Mutating a nanobody against ATP synthase subunit F

The target is ATP synthase subunit F from Clostridia: MKSFLISDNIDTLIGMRLSGVDGVICQTREEVLKTIEEKIKDVSIGVIVVTDIIKNMATTEIMEYKIKLDKTLIVEIPSINSKYEKNYITKYIRDSIGVKF

The starting nanobody, numbered sequentially rather than by an antibody scheme: QVQLQESGGGLVQAGGSLRLSCAASAALSRNYIMGWYRQAPGKERAAAAAATYGGSYPAADSVKGRFTISRDNAKNTVYLQMNSLKPEDTAVYYCAAWNIYRPYRDYWGQGTQVTVSS

Here is the predicted structure of the unmutated complex.
Amino acid sequence: MKSFLISDNIDTLIGMRLSGVDGVICQTREEVLKTIEEKIKDVSIGVIVVTDIIKNMATTEIMEYKIKLDKTLIVEIPSINSKYEKNYITKYIRDSIGVKF
Amino acid sequence: QVQLQESGGGLVQAGGSLRLSCAASAALSRNYIMGWYRQAPGKERAAAAAATYGGSYPAADSVKGRFTISRDNAKNTVYLQMNSLKPEDTAVYYCAAWNIYRPYRDYWGQGTQVTVSS
Repeated sequence: MKSFLISDNIDTLIGMRLSGVDGVICQTREEVLKTIEEKIKDVSIGVIVVTDIIKNMATTEIMEYKIKLDKTLIVEIPSINSKYEKNYITKYIRDSIGVKF
Repeated sequence: QVQLQESGGGLVQAGGSLRLSCAASAALSRNYIMGWYRQAPGKERAAAAAATYGGSYPAADSVKGRFTISRDNAKNTVYLQMNSLKPEDTAVYYCAAWNIYRPYRDYWGQGTQVTVSS
């Protein structure tokens, strides 16, 4: 089972990629929703990680996914455009989803 | 399709240096990151360093300060300068390029062996 990142910023994307988590950048609400719909159909992906900036682009829809989805977990992480450091974000994800990076 | 070709691997004594090169057969768009992964015997493949088109060069903590990536967009080439090499750096080193907007659009090189003797 793998995790997949949807990020608002390239620094988080690269940091997560260097830690073994695949991902993409989304710039619009429509890109976010399209990407989530694609990834929930991918049975190899059990966790979709979104930055808080991404979550805020589609807050209502993401909250509905968290309620509706039974096979895929959506996890929020702080963005570097928030107040948290990159190392904290990487450690938080590692500890929260049990994925060794 | 784009092909990635690594060169510069080989045998080196601990404390030594190597410079790896990876040339892409055609220009990659600004949406591609180029980088280096490595796989030691019996271990999972792990990312070492990456270079954006715009000049950001992040590196994994395990190699930070010893490995330096650079990217020449005009030559479609990335370089990995590896200094202060240790036996634990022994691995096959793979060049990769990946699209920041489109998952699963990755290109991979064939790999080059780096062996660090004590």

All structures and binding outcomes here are computed, not measured.

Do the nanobody mutations Ile33 to Lys and Tyr101 to Phe help or hinder binding? Ile33, in CDR1, rests on the target's Ile10 and Ile14, and Tyr101, in CDR3, on its Ile25 and Gln27.

Prediction: They hinder it greatly. No reliable bound structure emerges. Burying a charge among isoleucines may be costly, though Phe101 could also contribute.

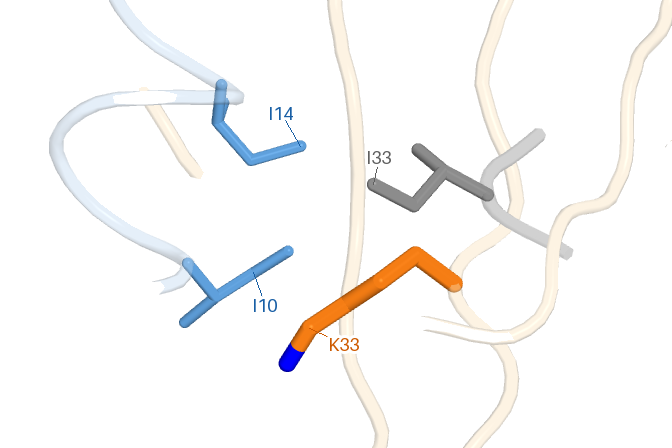
Ile33 to Lys near target Ile10 and Ile14, with the old side chain gray, the new one orange and target residues blue. The close-ups each come from a single predicted structure, whose polar contacts are dashed; the discussion ignores those that don't recur across predictions.

In which direction do Ile33 to Phe and Asp106 to Ser push binding? Asp106, in CDR3, forms a salt bridge with target Arg17.

Prediction: Sharply downward. The nanobody's placement becomes uncertain. Phenylalanine may crowd the target's helix, and serine cannot form a salt bridge.

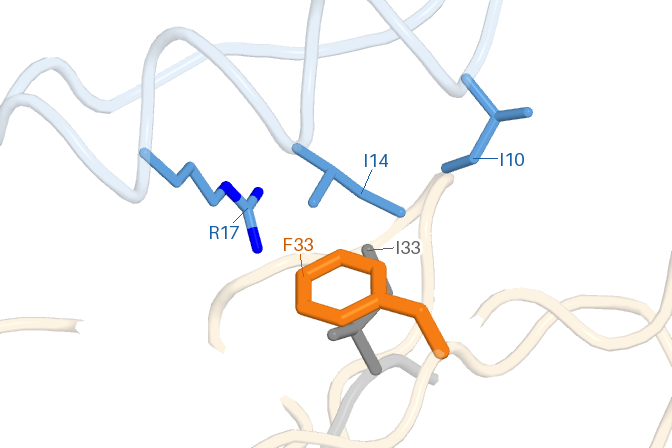
Ile33 to Phe, with target Ile10, Ile14 and Arg17.

Might a candidate with Ile33 to His and Arg102 to Ser bind more poorly? Arg102, in CDR3, only grazes target Val24.

Prediction: Yes, far more poorly. There is no dependable complex to inspect, but polar histidine plausibly suits the target's isoleucines badly.

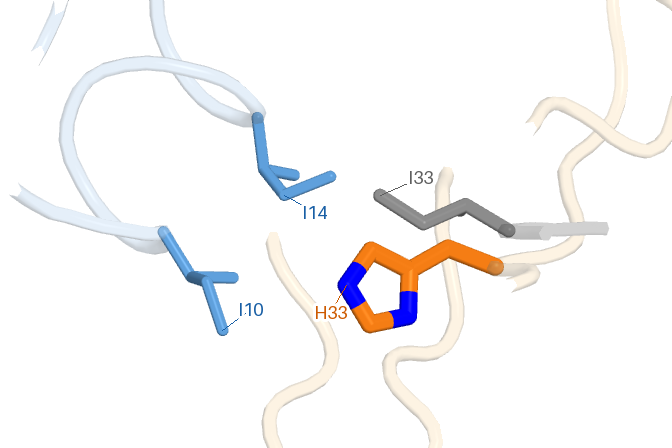
Ile33 to His, with target Ile10 and Ile14.

What is the verdict on Pro58 to Gly with Tyr104 to Gly? Pro58, in CDR2, lies against target Ile14 and Leu18, while Tyr104, in CDR3, hydrogen-bonds to target Lys39.

Prediction: A help, making this the best design so far. Gly58 keeps only faint contact and Gly104 has no steady partner, while the nanobody's Thr52 settles onto target Ile14 as Ile33 eases away. Smaller, more flexible residues may let the loops seat differently.

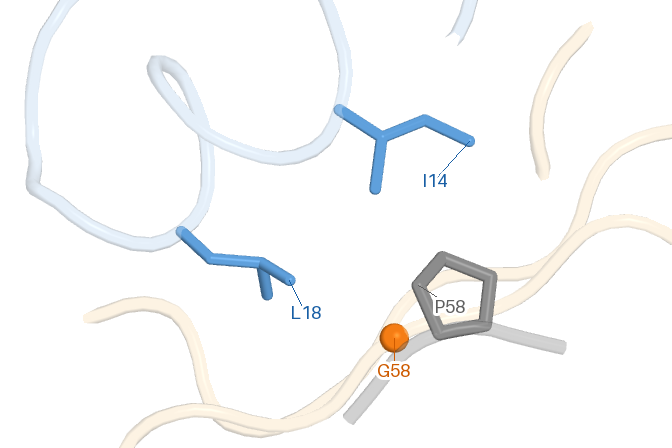
Pro58 to Gly, with target Ile14 and Leu18.

Which way do Gly58 to Lys and Trp98 to Tyr move binding? Gly58 skims target Ile14 and Leu18, and Trp98, in CDR3, leans on target Arg17.

Prediction: Hardly anywhere, so neither is kept. Lys58 lies across target Asp11, Ile14, Gly15 and Leu18, and Tyr98 still meets Arg17. Lost packing at nanobody Thr52 and Pro103 may offset the gains.

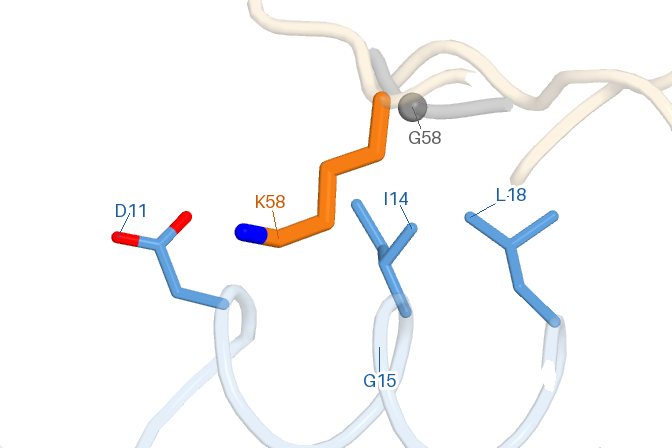
Gly58 to Lys, with target Asp11, Ile14, Gly15 and Leu18.

Should we expect poorer binding from Thr52 to Gly with Gly58 to Pro? Thr52, in CDR2, sits against target Ile10 and Ile14, while Gly58 lightly touches the same helix.

Prediction: Yes, poorer. Gly52 has no lasting contact, and Pro58 just brushes target Leu18 and Lys86. A new hydrogen bond from nanobody Tyr57 to target Asp11 apparently cannot compensate.

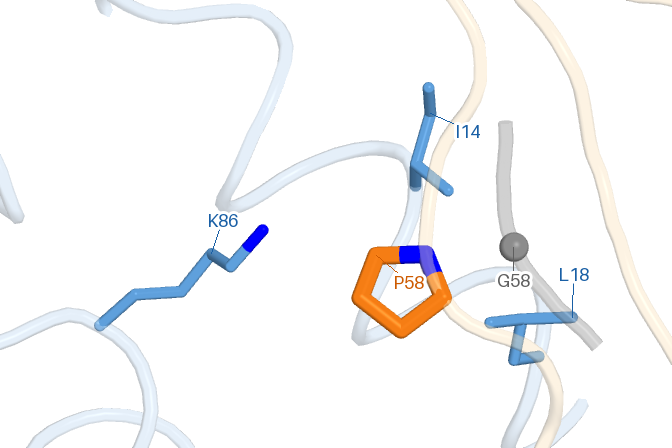
Gly58 to Pro, with target Ile14, Leu18 and Lys86.

Are Ser56 to Val and Ala59 to Trp, both in CDR2, a help, a hindrance or neither? Ser56 grazes target Asp11 and Ile14, and Ala59 grazes Leu18.

Prediction: A hindrance. Val56 presses on Ile14, but Trp59 still scarcely reaches Leu18. Tryptophan may add unhelpful bulk, and serine may be the better neighbor for charged Asp11.

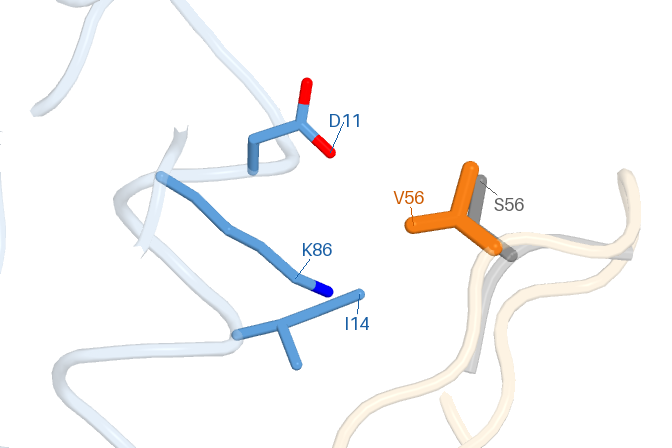
Ser56 to Val, with target Asp11, Ile14 and Lys86.

Where do Ile33 to Asp and Tyr101 to Leu take binding? Ile33 now only brushes target Leu13 and Ile14, while Tyr101 still covers Ile25 and Gln27.

Prediction: Far downward, with no trustworthy bound arrangement. A charge beside hydrophobic residues and the loss of an aromatic ring are both plausible causes.

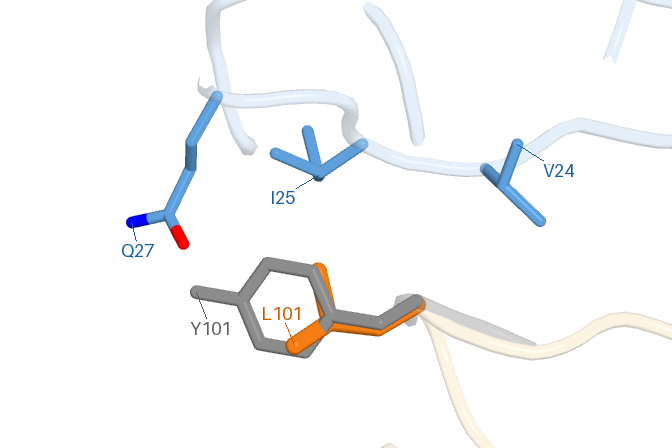
Tyr101 to Leu, overlaid on the earlier design's pose, with target Val24, Ile25 and Gln27.

Might Tyr101 to Leu weaken binding when paired instead with Gly58 to Ala? This replaces the ring on target Ile25 and Gln27 and adds a methyl group near target Ile14 and Leu18.

Prediction: Yes, greatly. The complex is again uncertain. Leu101 is the shared suspect in these two candidates, although neither tests it alone.

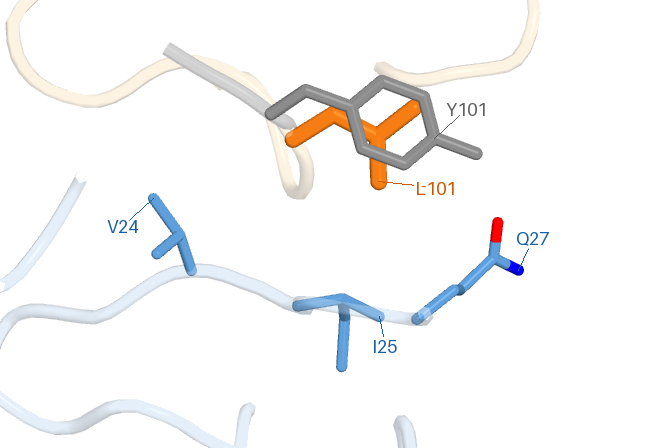
Tyr101 to Leu, with target Val24, Ile25 and Gln27.

Do Ile33 to Met and Ile100 to Arg help or hinder? Ile33 skims the helix, while Ile100, in CDR3, nestles among target Ile10, Leu13 and Ile25 and forms a backbone-to-backbone hydrogen bond with Ile25.

Prediction: They hinder severely. No convincing placement appears, probably because charged arginine fits poorly in that hydrophobic cluster.

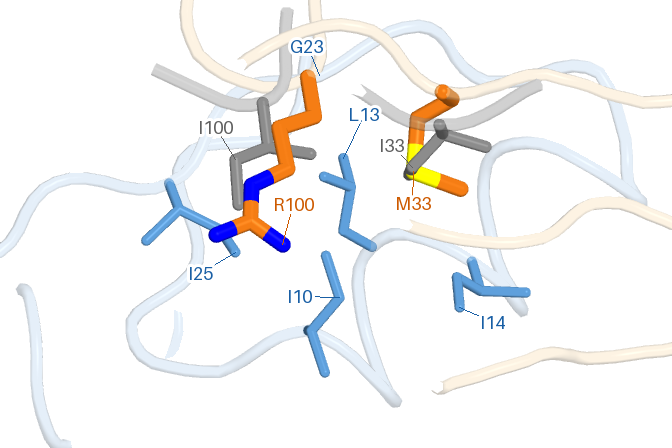
Ile100 to Arg and Ile33 to Met, with target Ile10, Leu13, Ile14, Gly23 and Ile25.

In which direction do Ala59 to Ser and Pro103 to Asp push binding? Ala59 just reaches target Leu18, and Pro103, in CDR3, rests on target Phe4, Val24 and Lys39.

Prediction: Strongly upward, and both carry forward. Asp103 stays against Phe4 and forms a salt bridge with Lys39. That charge pairing is the likelier explanation, since Ser59 still makes only glancing contact.

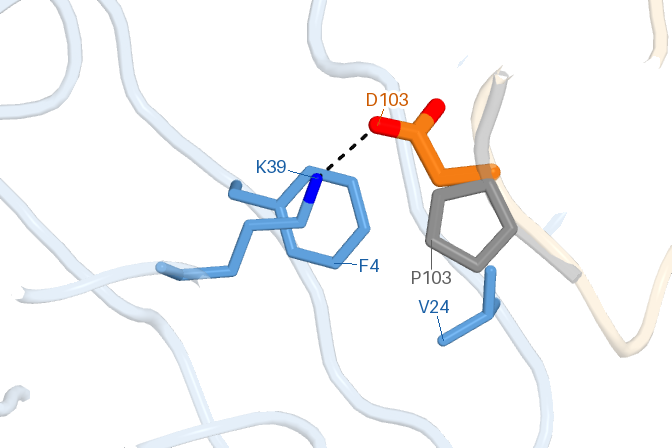
Pro103 to Asp, with target Phe4, Val24 and Lys39.

Could Thr52 to Ser with Arg105 to Tyr bind more poorly? Thr52 lies on target Ile10 and Ile14, while Arg105, in CDR3, has no steady target partner.

Prediction: No, it should bind better, and it becomes the best design so far. Ser52 touches both isoleucines more lightly and Tyr105 finds no lasting partner, so the contacts do not explain the gain.

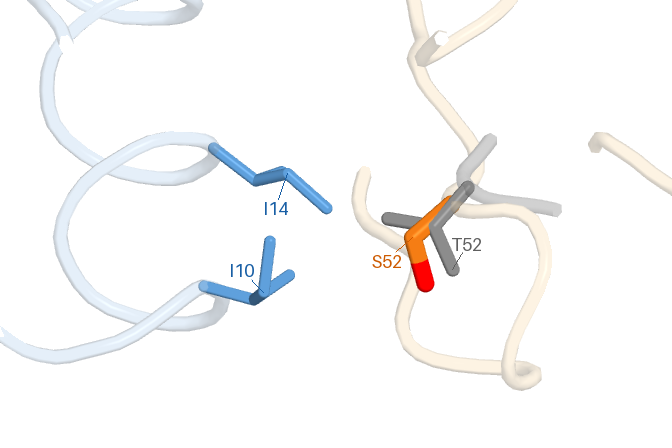
Thr52 to Ser, with target Ile10 and Ile14.

What is the verdict on Ile33 to Met with Arg102 to Asp? Ile33 is back against target Ile14, and Arg102 grazes target Val24.

Prediction: A hindrance. Both replacements keep those contacts, leaving the cause unclear. Met33 does allow a defined complex here, which adds to the suspicion against Arg100 earlier.

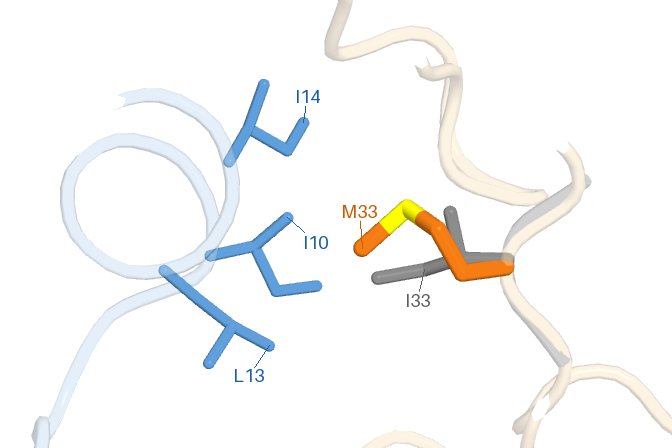
Ile33 to Met, with the old binder overlaid on the new pose, beside target Ile10, Leu13 and Ile14.

Which way do Ser52 to Glu and Tyr101 to Asp move binding? Ser52 skims target Ile10 and Ile14. Tyr101 rests on target Ile25 and Gln27, now also hydrogen-bonding to the latter.

Prediction: Steeply downward. The nanobody cannot be placed reliably, perhaps because both mutations bring negative charge to hydrophobic surfaces.

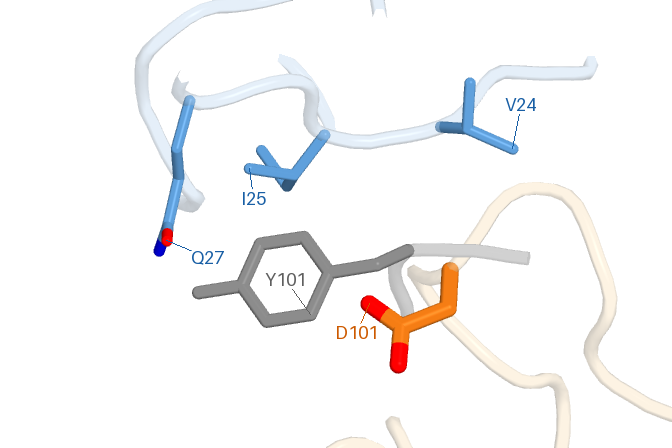
Tyr101 to Asp, with target Val24, Ile25 and Gln27.

Might Ile33 to Val with Gly54 to Asp weaken binding? Ile33 sits on target Ile14, and Gly54, in CDR2, makes no consistent target contact.

Prediction: No, binding should improve, and both are kept. Val33 holds on to Ile14, while Asp54 has no steady partner. The nanobody's Trp98 gains packing on target Leu13 and Ile14, and its Tyr57 gains a backbone hydrogen bond to target Lys86. Smaller valine may let the helix approach more closely, though Asp54 could also matter.

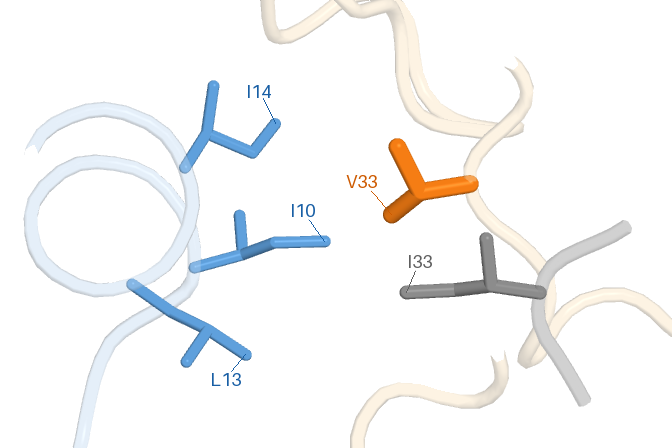
Ile33 to Val, with target Ile10, Leu13 and Ile14.

Are the reversions Asp103 to Pro and Tyr105 to Arg a help or a hindrance? Asp103 touches target Phe4 and pairs with Lys39, but sits near the like-charged Asp22. Tyr105 now brushes target Arg17.

Prediction: A large hindrance. Pro103 rests only on target Val24, Arg105 has no steady contact, and the recent gains at Tyr57 and Trp98 vanish. Nanobody Tyr37 and Asp106 regain bonds to Arg17, apparently too little in return. This fits an important role for the Lys39 salt bridge.

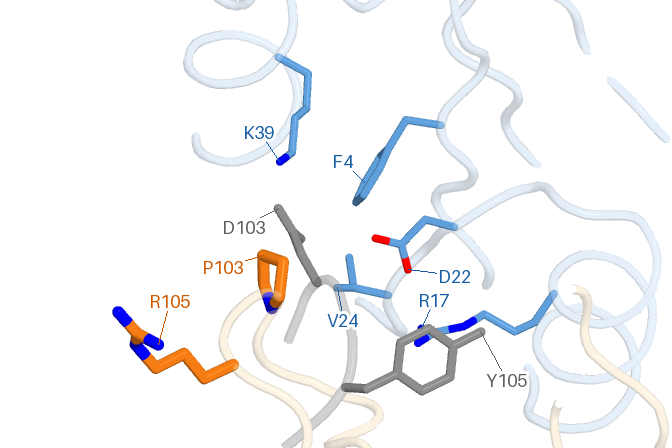
Asp103 to Pro and Tyr105 to Arg, with target Phe4, Arg17, Asp22, Val24 and Lys39.

In which direction do Asp54 to Tyr and Ile100 to Tyr push binding? Asp54 has no regular partner, while Ile100 sits among target Ile10, Leu13 and Ile25.

Prediction: Far downward. Tyr100 keeps those neighbors and the backbone hydrogen bond, and Tyr54 stays unengaged. However, Trp98 lifts off target Leu13 and Ile14, and Arg102 loses a backbone hydrogen bond to target Arg17. The larger ring at 100 may wedge the surfaces apart.

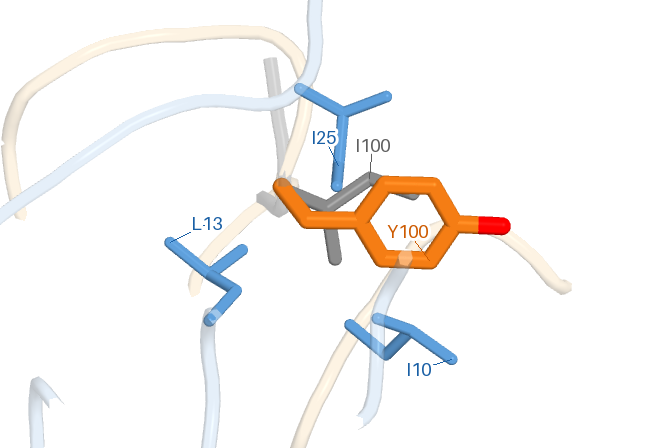
Ile100 to Tyr, with target Ile10, Leu13 and Ile25.

The best design overall carries Ile33 to Val, Thr52 to Ser, Gly54 to Asp, Pro58 to Gly, Ala59 to Ser, Pro103 to Asp, Tyr104 to Gly and Arg105 to Tyr. It has a confidently modelled interface and is predicted to bind far better than the starting nanobody.

Its sequence is: QVQLQESGGGLVQAGGSLRLSCAASAALSRNYVMGWYRQAPGKERAAAAAASYDGSYGSADSVKGRFTISRDNAKNTVYLQMNSLKPEDTAVYYCAAWNIYRDGYDYWGQGTQVTVSS

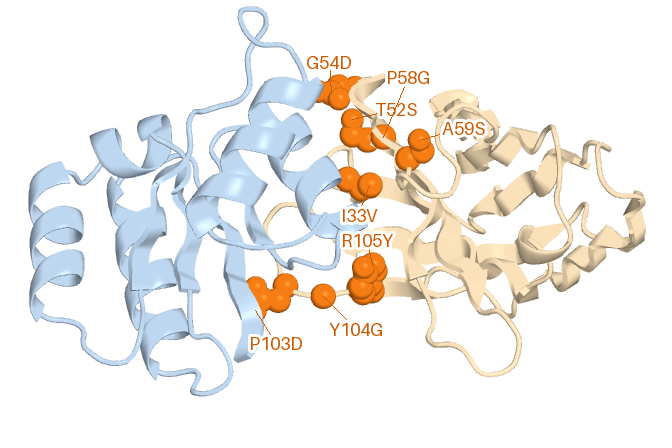
The final complex, with the target pale blue, the binder pale orange and side chains that differ from the start as orange spheres.

What does this target want from a binder? Every candidate changes two residues, so individual preferences are inferences, but the predictions favor closely fitted hydrophobic contacts with polar bonds around them. CDR3 carries much of the interface. Trp98 lays its ring over target Leu13, Ile14 and Arg17. Ile100 fits a branched side chain among target Ile10, Leu13 and Ile25 while bonding to the strand's backbone, and Tyr101 offers a ring and a hydrogen bond at target Ile25 and Gln27. An acid at 103 pairs with target Lys39, and Arg102 and Gly104 add backbone hydrogen bonds to target Arg17.

Along the target's helix, the predictions favor small nanobody residues: Val33 on Ile14, Ser52 on Ile10, Ser56 hydrogen-bonding to Asp11, and Ala47 and Ala50 on Leu18. They disfavor charge or extra bulk at 33 and 100, glycine or glutamate at 52, replacing Tyr101, and giving up the Lys39 salt bridge.